The target was a copper-binding protein from Burkholderiales. The site addressed by the binder, an antibody Fv, lay on its β-strands and adjoining loops, where charged side chains sit beside methionines, valines and prolines.

Target sequence: MTEDLAEGEIRRIDASTGRVTIRHGVIKSLDMPPMTMVFHAAEPGLLSGLKVGDKVRFAAEQQQGKFIVTRIVSMP

Starting Fv: VH: EVQLVESGGGLVQPGGSLRLSCAASGFTISSYPIHWVRQAPGKGLEWVAEFLPDDDVAYYADSVKGRFTISADTSKNTAYLQMNSLRAEDTAVYYCAREFSFELGGIIMYALDYWGQGTLVTVSS VL: DIQMTQSPSSLSASVGDRVTITCRASQSISGNLAWYQQKPGKAPKLLIYSASRLQSGVPSRFSGSRSGTDFTLTISSLQPEDFATYYCQQSAADPWTFGQGTKVEIK

Predicted starting complex, target first:
């Protein structure tokens, strides 16, 4: 079953640390309201091709006190 | 000393155009998003637009989307608000303001820490 | 949009009074709230960010607090220079929104 994806907009990408800042809507899986958060990419290359201003759909989890993006795609 | 100075306001007819400037000093605008906030006479504050100069990315309130364009010239340390198809309800003092951000526990907190003095735009026949 | 409902819309108080202004968000914004002071004919000035953090140069008689979606600005001992209109503002979601303002008049 496809997981519900959150929606957001890329505010910053820090490729050297694998971090992405997303101004996002509700994240149901984390019971989170709209806000802007810093996420860590789950694996190298996940953020490839993304840029500031991109609208995205993404999956996120919380691991060891960090917020992790496990899947992220641009919305045309 | 951080300072923002707006200019370019004035009287304009409905349907007309006007370009506002926001000259920054004491910081480089490429390092901070710049916002425009307006205040109609005797009314409260209304957010208008946000601009990320380093990325050339802008966001607009629905009430101005398609009519207003925000931009910057980083070599002049100046942001601009191009206002087209002006309406009577656009009459306001227009402020530019600097965005301050702060990360706390993975969450980004925001505020507008420095504001210009404002420039009055009057849209009237 | 997130609505910010501010109360009261105006108040009159004496120098030395404790003044509280309330701002309620229509949904959770966590701590993404700022308070601004605006004196007549002047630009707004940041007082409080992140719900409770005092901006540099702001007198310690100003404080902010949060309980859920209810936010409070407190002036512990009102001074003559505190005559102004106060606005809350959320930055959790686009578009950023302000409360309607609270005008504080000094008797």

All structures and outcomes were computed rather than measured, with each change judged by how a structure prediction model rated the interface. Binder residues carry the prefix H: (heavy chain) or L: (light chain), target residues carry none, and numbering is sequential along each chain.

In the starting model, CDR-H3 met a target strand through backbone hydrogen bonds, H:G106 with V38 and H:I108 with T36, while H:I107 lay against M35 and M37. Salt bridges linked H:E50 to R11 and R23, H:E103 to R19, and L:D94 to R23. CDR-H2 covered E9, V52 and G53, and the light chain reached P33 and P34.

## Trial 1: L:S28G

The substitution L:S28G left the ranking about the same and was not kept. The CDR-L1 serine had rested on P33, whereas glycine only grazed P33 and P34, which suggested that this packing contributed little.

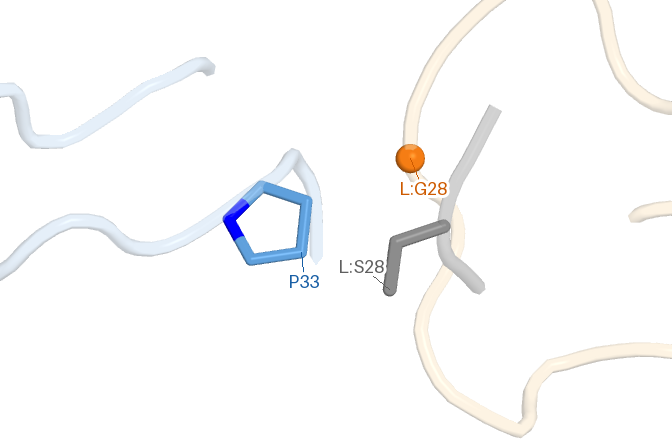
L:S28G near P33, with the old side chain in gray, the new residue in orange and the target in blue. These views use one predicted model apiece and draw its polar contacts as dashes; a bond that most other predictions lack is treated as absent in the text.

## Trial 2: H:D55W and L:D94R

Together, H:D55W and L:D94R came out far behind in the prediction. The heavy-chain aspartate had touched V52 and the light-chain one had paired with R23, but the variant could not be placed reliably. An arginine facing R23 may have been repelled, or tryptophan may have been too large.

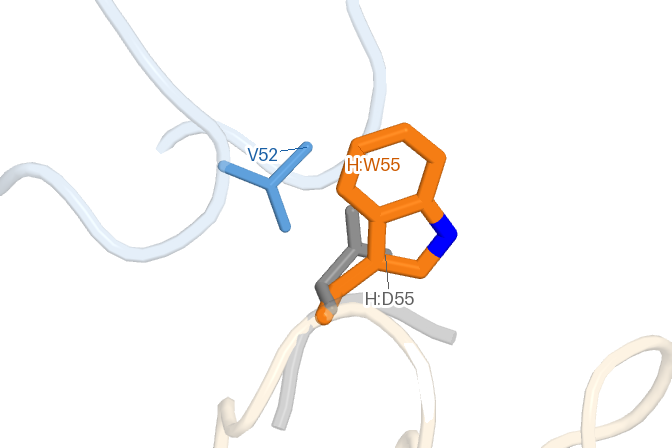
H:D55W beside V52, with the variant superimposed on the earlier pose.

## Trial 3: H:D55F and H:G106W

Predicted affinity fell with H:D55F and H:G106W. Aromatic rings replaced the aspartate beside V52 and the glycine bonded to the backbone of V38. The model settled on no dependable arrangement, so crowding at either position was only a possible explanation.

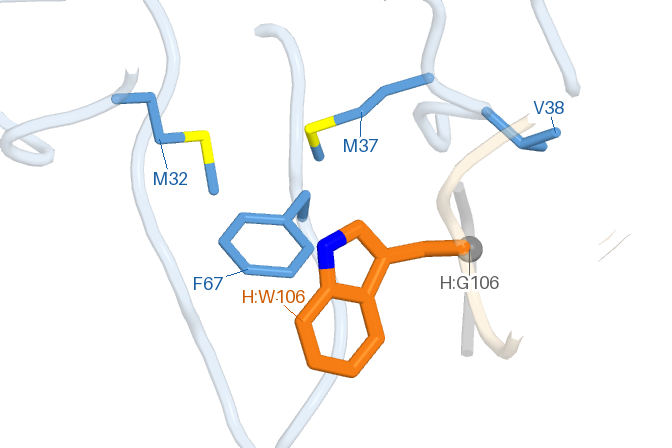
H:G106W with M32, M37, V38 and F67.

## Trial 4: H:L52K and H:I107F

The pair H:L52K and H:I107F ranked worse. Leucine had lain against R11 and isoleucine against M35 and M37; where their replacements sat was uncertain. Lysine would bring positive charge toward an arginine, and a rigid phenyl ring might fit the methionines poorly.

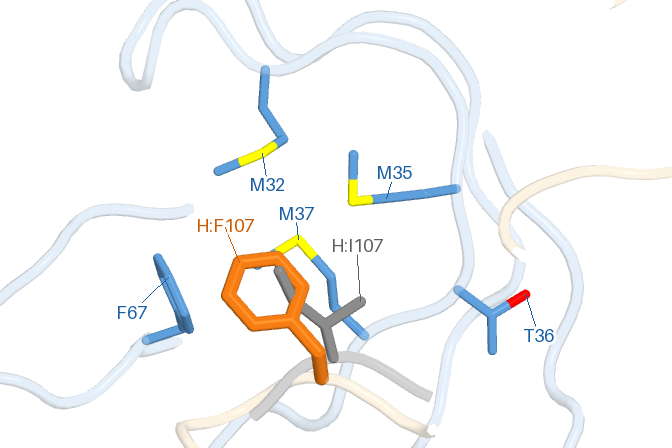
H:I107F with M35, M37 and their neighbors.

## Trial 5: L:S30A and L:D94N

With L:S30A and L:D94N the modelled interface improved, and this became the best design so far. Position L:30 barely reached the target in either form. In CDR-L3, aspartate had paired with R23 but also sat near the like-charged E9. Neutral asparagine hydrogen-bonded to R23, plausibly keeping a polar partner while escaping repulsion, although the two substitutions were not separated. Elsewhere, H:Y110 gained packing against R11, and L:A93 lost its packing against P34.

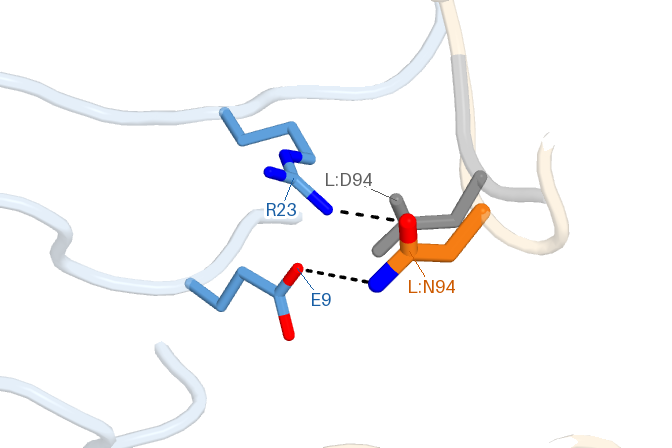
L:D94N with E9 and R23.

## Trial 6: H:L52P, H:D55E and H:I107V

Combining H:L52P, H:D55E and H:I107V was predicted to diminish binding greatly. The original residues had contacted R11, V52 and the methionine pair, respectively, and no trustworthy complex emerged without them. Proline could have distorted CDR-H2, while glutamate lengthened one side chain and valine shortened another.

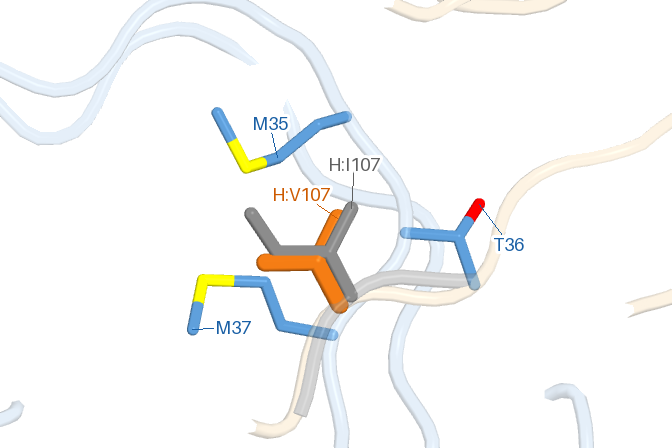
H:I107V with M35, T36 and M37.

## Trial 7: H:Y59N and H:I108L

The variant carrying H:Y59N and H:I108L ranked far worse. Tyrosine had leaned on E9, and isoleucine on T36 and V38. The new geometry was unresolved, but the cost may have come from losing the ring or from losing isoleucine's β-branch, which favors an extended backbone.

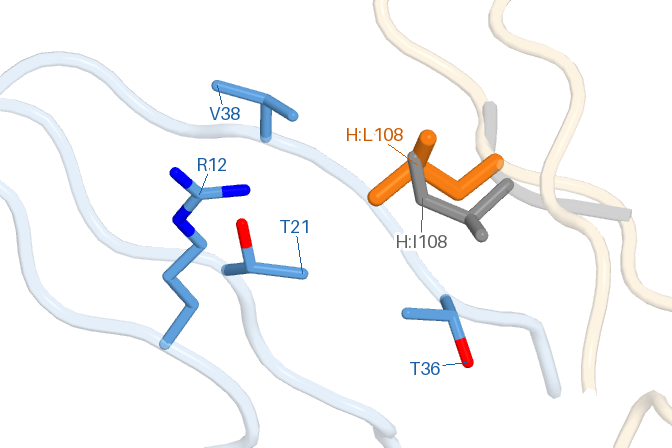
H:I108L with R12, T21, T36 and V38.

## Trial 8: H:Y59F

On its own, H:Y59F came out ahead in the prediction and was carried forward. Phenylalanine lay against E9 just as tyrosine had. The hydroxyl was evidently dispensable here, though the contacts did not explain why removing it helped.

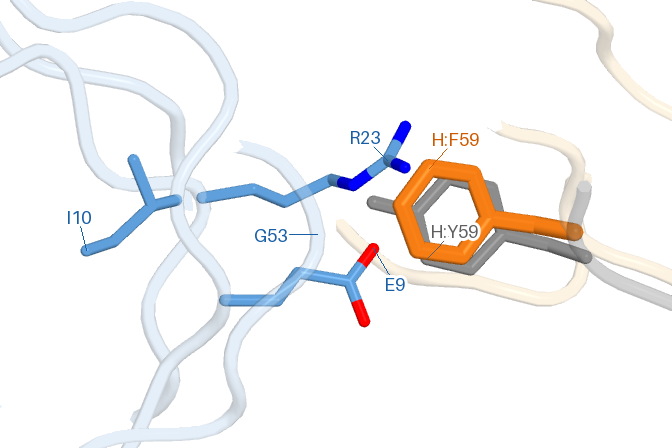
H:Y59F with E9, I10, R23 and G53.

## Trial 9: L:N32M and L:A92Q

The modelled interface deteriorated sharply with L:N32M and L:A92Q. Asparagine had skimmed P34 and M35, and alanine had nestled against P34. The variant had no convincing placement; perhaps there was too little room for longer side chains beside this target loop.

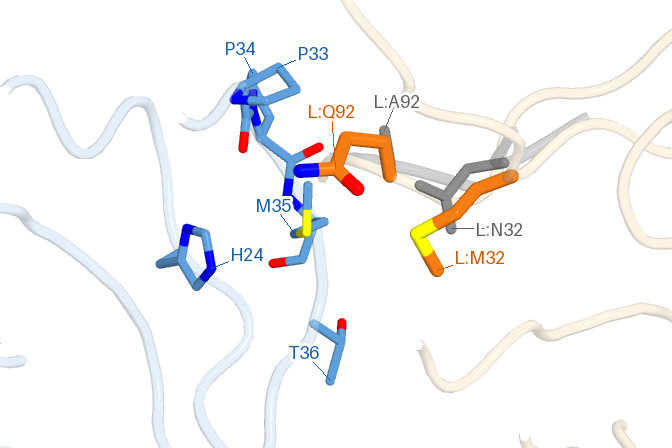
L:A92Q and L:N32M near P33, P34 and M35, superimposed on the earlier pose.

## Trial 10: H:P53V

H:P53V made no appreciable difference to the prediction and was not retained. Neither proline nor valine made a persistent target contact from this CDR-H2 position.

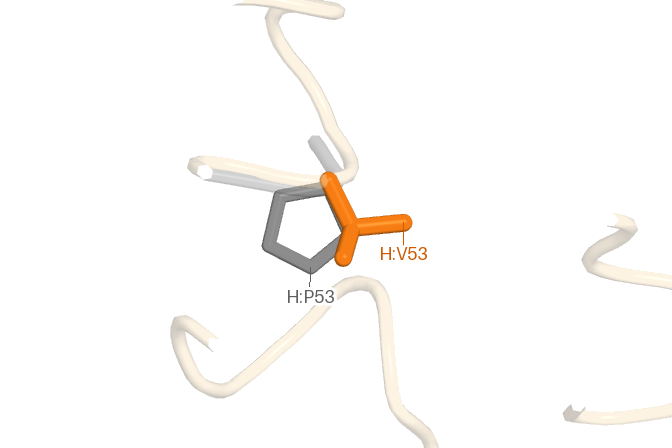
H:P53V, with no target residue near enough to be drawn.

## Trial 11: H:E103Y and H:G106R

Introducing H:E103Y and H:G106R into CDR-H3 lowered predicted affinity. Glutamate had only brushed V38 in the best design so far, and tyrosine did little more, brushing R12 and V38. Arginine preserved the backbone bond to V38, added a hydrogen bond to the G65 backbone and lay along K66 and F67. However, H:I108 lost its packing against V38, so the added contacts may have come at the expense of the fit along the strand.

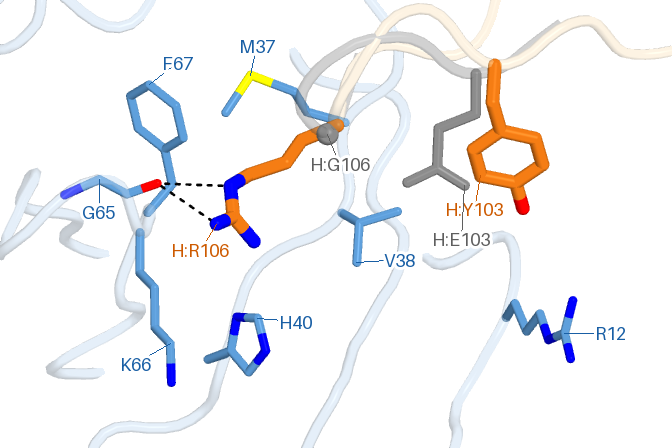
H:G106R and H:E103Y with R12, V38, G65, K66 and F67.

## Trial 12: H:D54K and H:Y110Q

Predicted affinity rose with H:D54K and H:Y110Q, and both were kept. Position H:54 had no lasting target contact before or after, and glutamine only grazed R11 and T36, where tyrosine had packed. Meanwhile H:E103 regained its salt bridge with R19, and L:N94 settled against R23. The benefit may therefore have been indirect, and could not be assigned to either substitution.

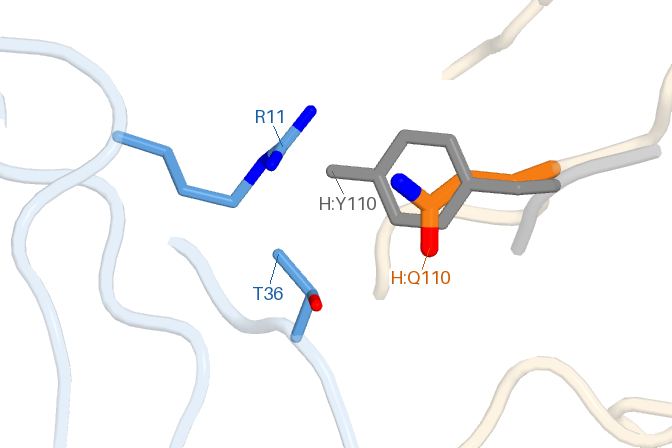
H:Y110Q with R11 and T36.

## Trial 13: H:E99F and H:I107G

H:E99F with H:I107G fell far behind the best design so far. Glutamate had formed a salt bridge with R11, and isoleucine had covered M35. The model could not position the variant with confidence, consistent with removing both a charge pair and a hydrophobic contact.

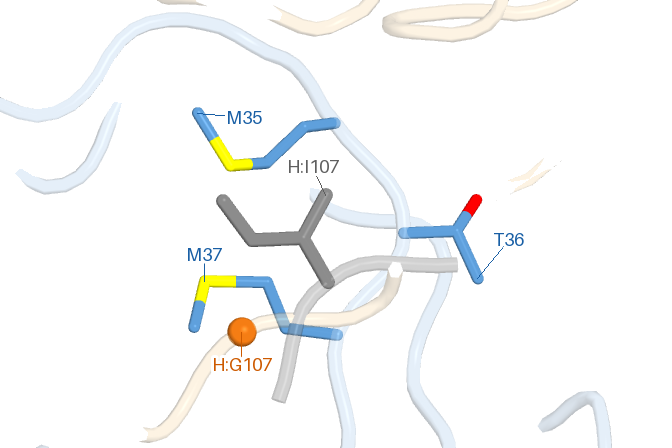
H:I107G with M35, T36 and M37.

## Trial 14: H:D55N and H:G106R

A large drop in predicted affinity followed H:D55N and H:G106R. Asparagine touched V52 as aspartate had. Arginine kept the backbone bond to V38 and packed against M37 and F67, but this time lay close to R19. Repulsion may have contributed, although it had not appeared in trial 11; the loss of glycine's backbone freedom would fit both results.

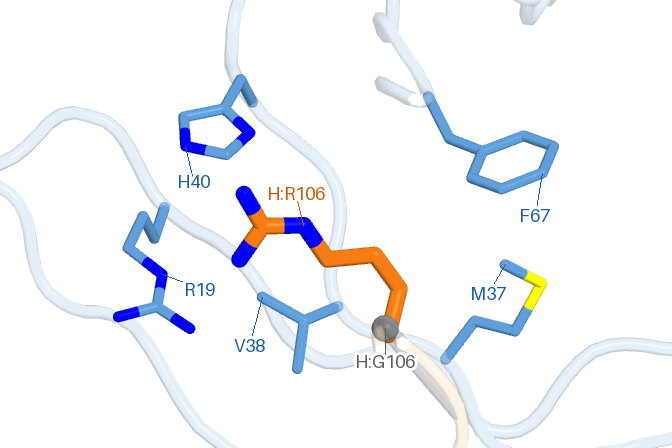
H:G106R with R19, M37, V38 and F67.

## Trial 15: H:F59Y and L:N94D

The reversions H:F59Y and L:N94D together ranked far worse. Tyrosine stayed on E9 but lacked the contact phenylalanine now made with G53, while H:L52 regained packing against R11. Aspartate restored the salt bridge with R23 and also the negative charge near E9. As in trial 5, the design with asparagine was favored, suggesting that the repulsion outweighed the bridge.

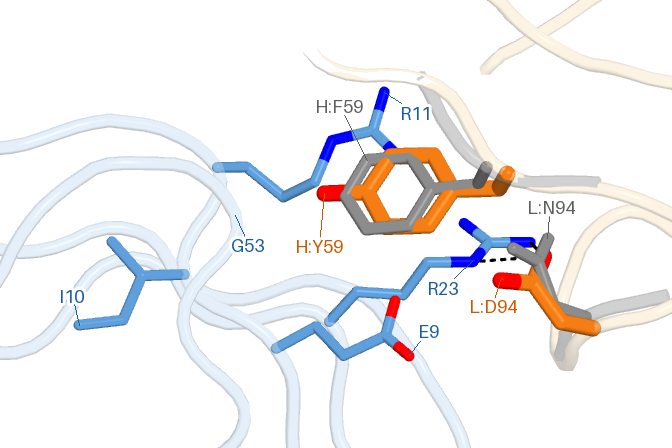
H:F59Y and L:N94D with E9, R11, R23 and G53.

## Trial 16: H:F59Y, H:M109Q and L:S91T

The combination of H:F59Y, H:M109Q and L:S91T was predicted to boost binding and became the best design so far. Tyrosine again kept E9 and gave up G53. Neither of the other positions held a steady target contact before or after, yet H:L52 gained packing against R11 and H:I108 against T21, possibly through a small adjustment of the loops. No single substitution could take the credit, but the tolerance of tyrosine here made L:N94D the likelier liability in trial 15.

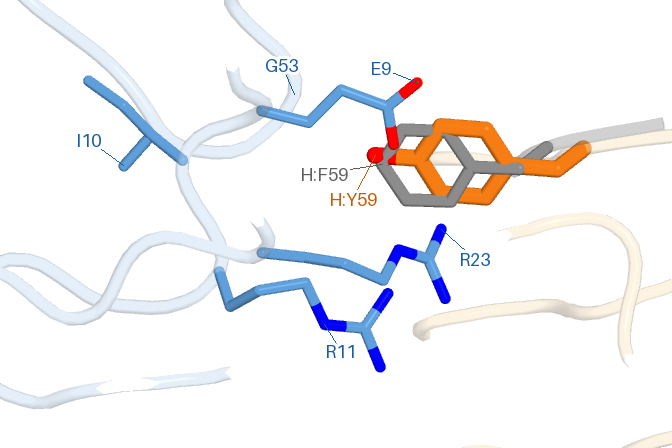
H:F59Y with E9, I10, R11, R23 and G53.

## Trial 17: H:Y59W and H:E103W

With H:Y59W and H:E103W, the modelled interface deteriorated greatly. H:W59 kept the packing against E9, added a hydrogen bond to it and reached G53. H:W103, however, found no steady partner, whereas glutamate had bridged to R19 and touched V38. The pose shifted, and packing was lost between H:L52 and R11 and between H:I108 and both T21 and V38. Either tryptophan could have driven the shift.

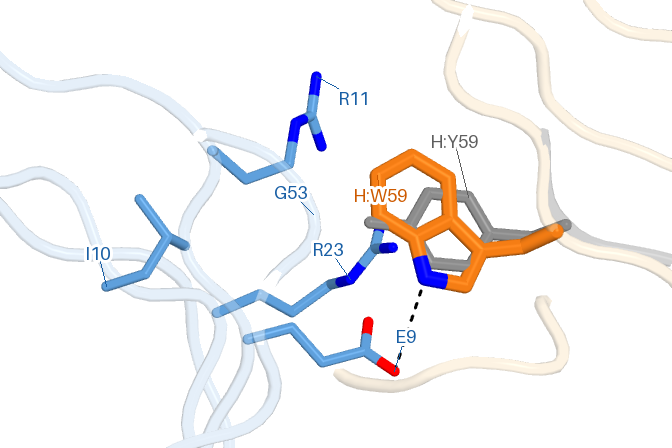
H:Y59W with E9, I10, R11, R23 and G53.

## What the predictions favored

The best design overall came from trial 16 and ranked far better than the start, with a confidently predicted interface. It carried H:D54K, H:M109Q, H:Y110Q, L:S30A, L:S91T and L:D94N.

Final Fv: VH: EVQLVESGGGLVQPGGSLRLSCAASGFTISSYPIHWVRQAPGKGLEWVAEFLPKDDVAYYADSVKGRFTISADTSKNTAYLQMNSLRAEDTAVYYCAREFSFELGGIIQQALDYWGQGTLVTVSS VL: DIQMTQSPSSLSASVGDRVTITCRASQSIAGNLAWYQQKPGKAPKLLIYSASRLQSGVPSRFSGSRSGTDFTLTISSLQPEDFATYYCQQTAANPWTFGQGTKVEIK

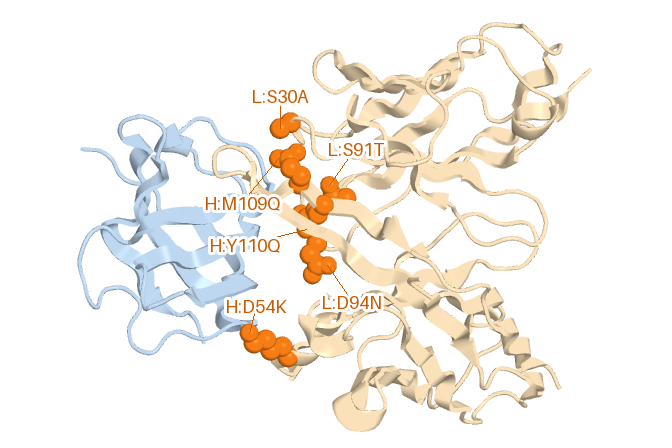
The final complex, with the target in pale blue, the binder in pale orange and side chains that differ from the start as orange spheres.

The predictions favored a CDR-H3 that paired its backbone with T36 and V38, with glycine at H:106 and isoleucines at H:107 and H:108 to cover M35, T21, T36 and V38. Around it, they favored glutamates at H:50, H:99 and H:103 to meet the arginines R11, R23 and R19, but a neutral amide at L:94, where E9 lay close by. CDR-H2 was best served by H:L52 against R11, H:D55 and H:V57 against V52, and phenylalanine or tyrosine at H:59 against E9. The small L:A92 suited P34.

Designs fared worse when they carried bulky residues at H:106, H:55 or L:92, aromatic rings in place of the CDR-H3 glutamates, or either charge at L:94. Most of these preferences were inferred from substitutions made together. Added contacts at one position did not ensure a better prediction, particularly when packing along the target strand was lost.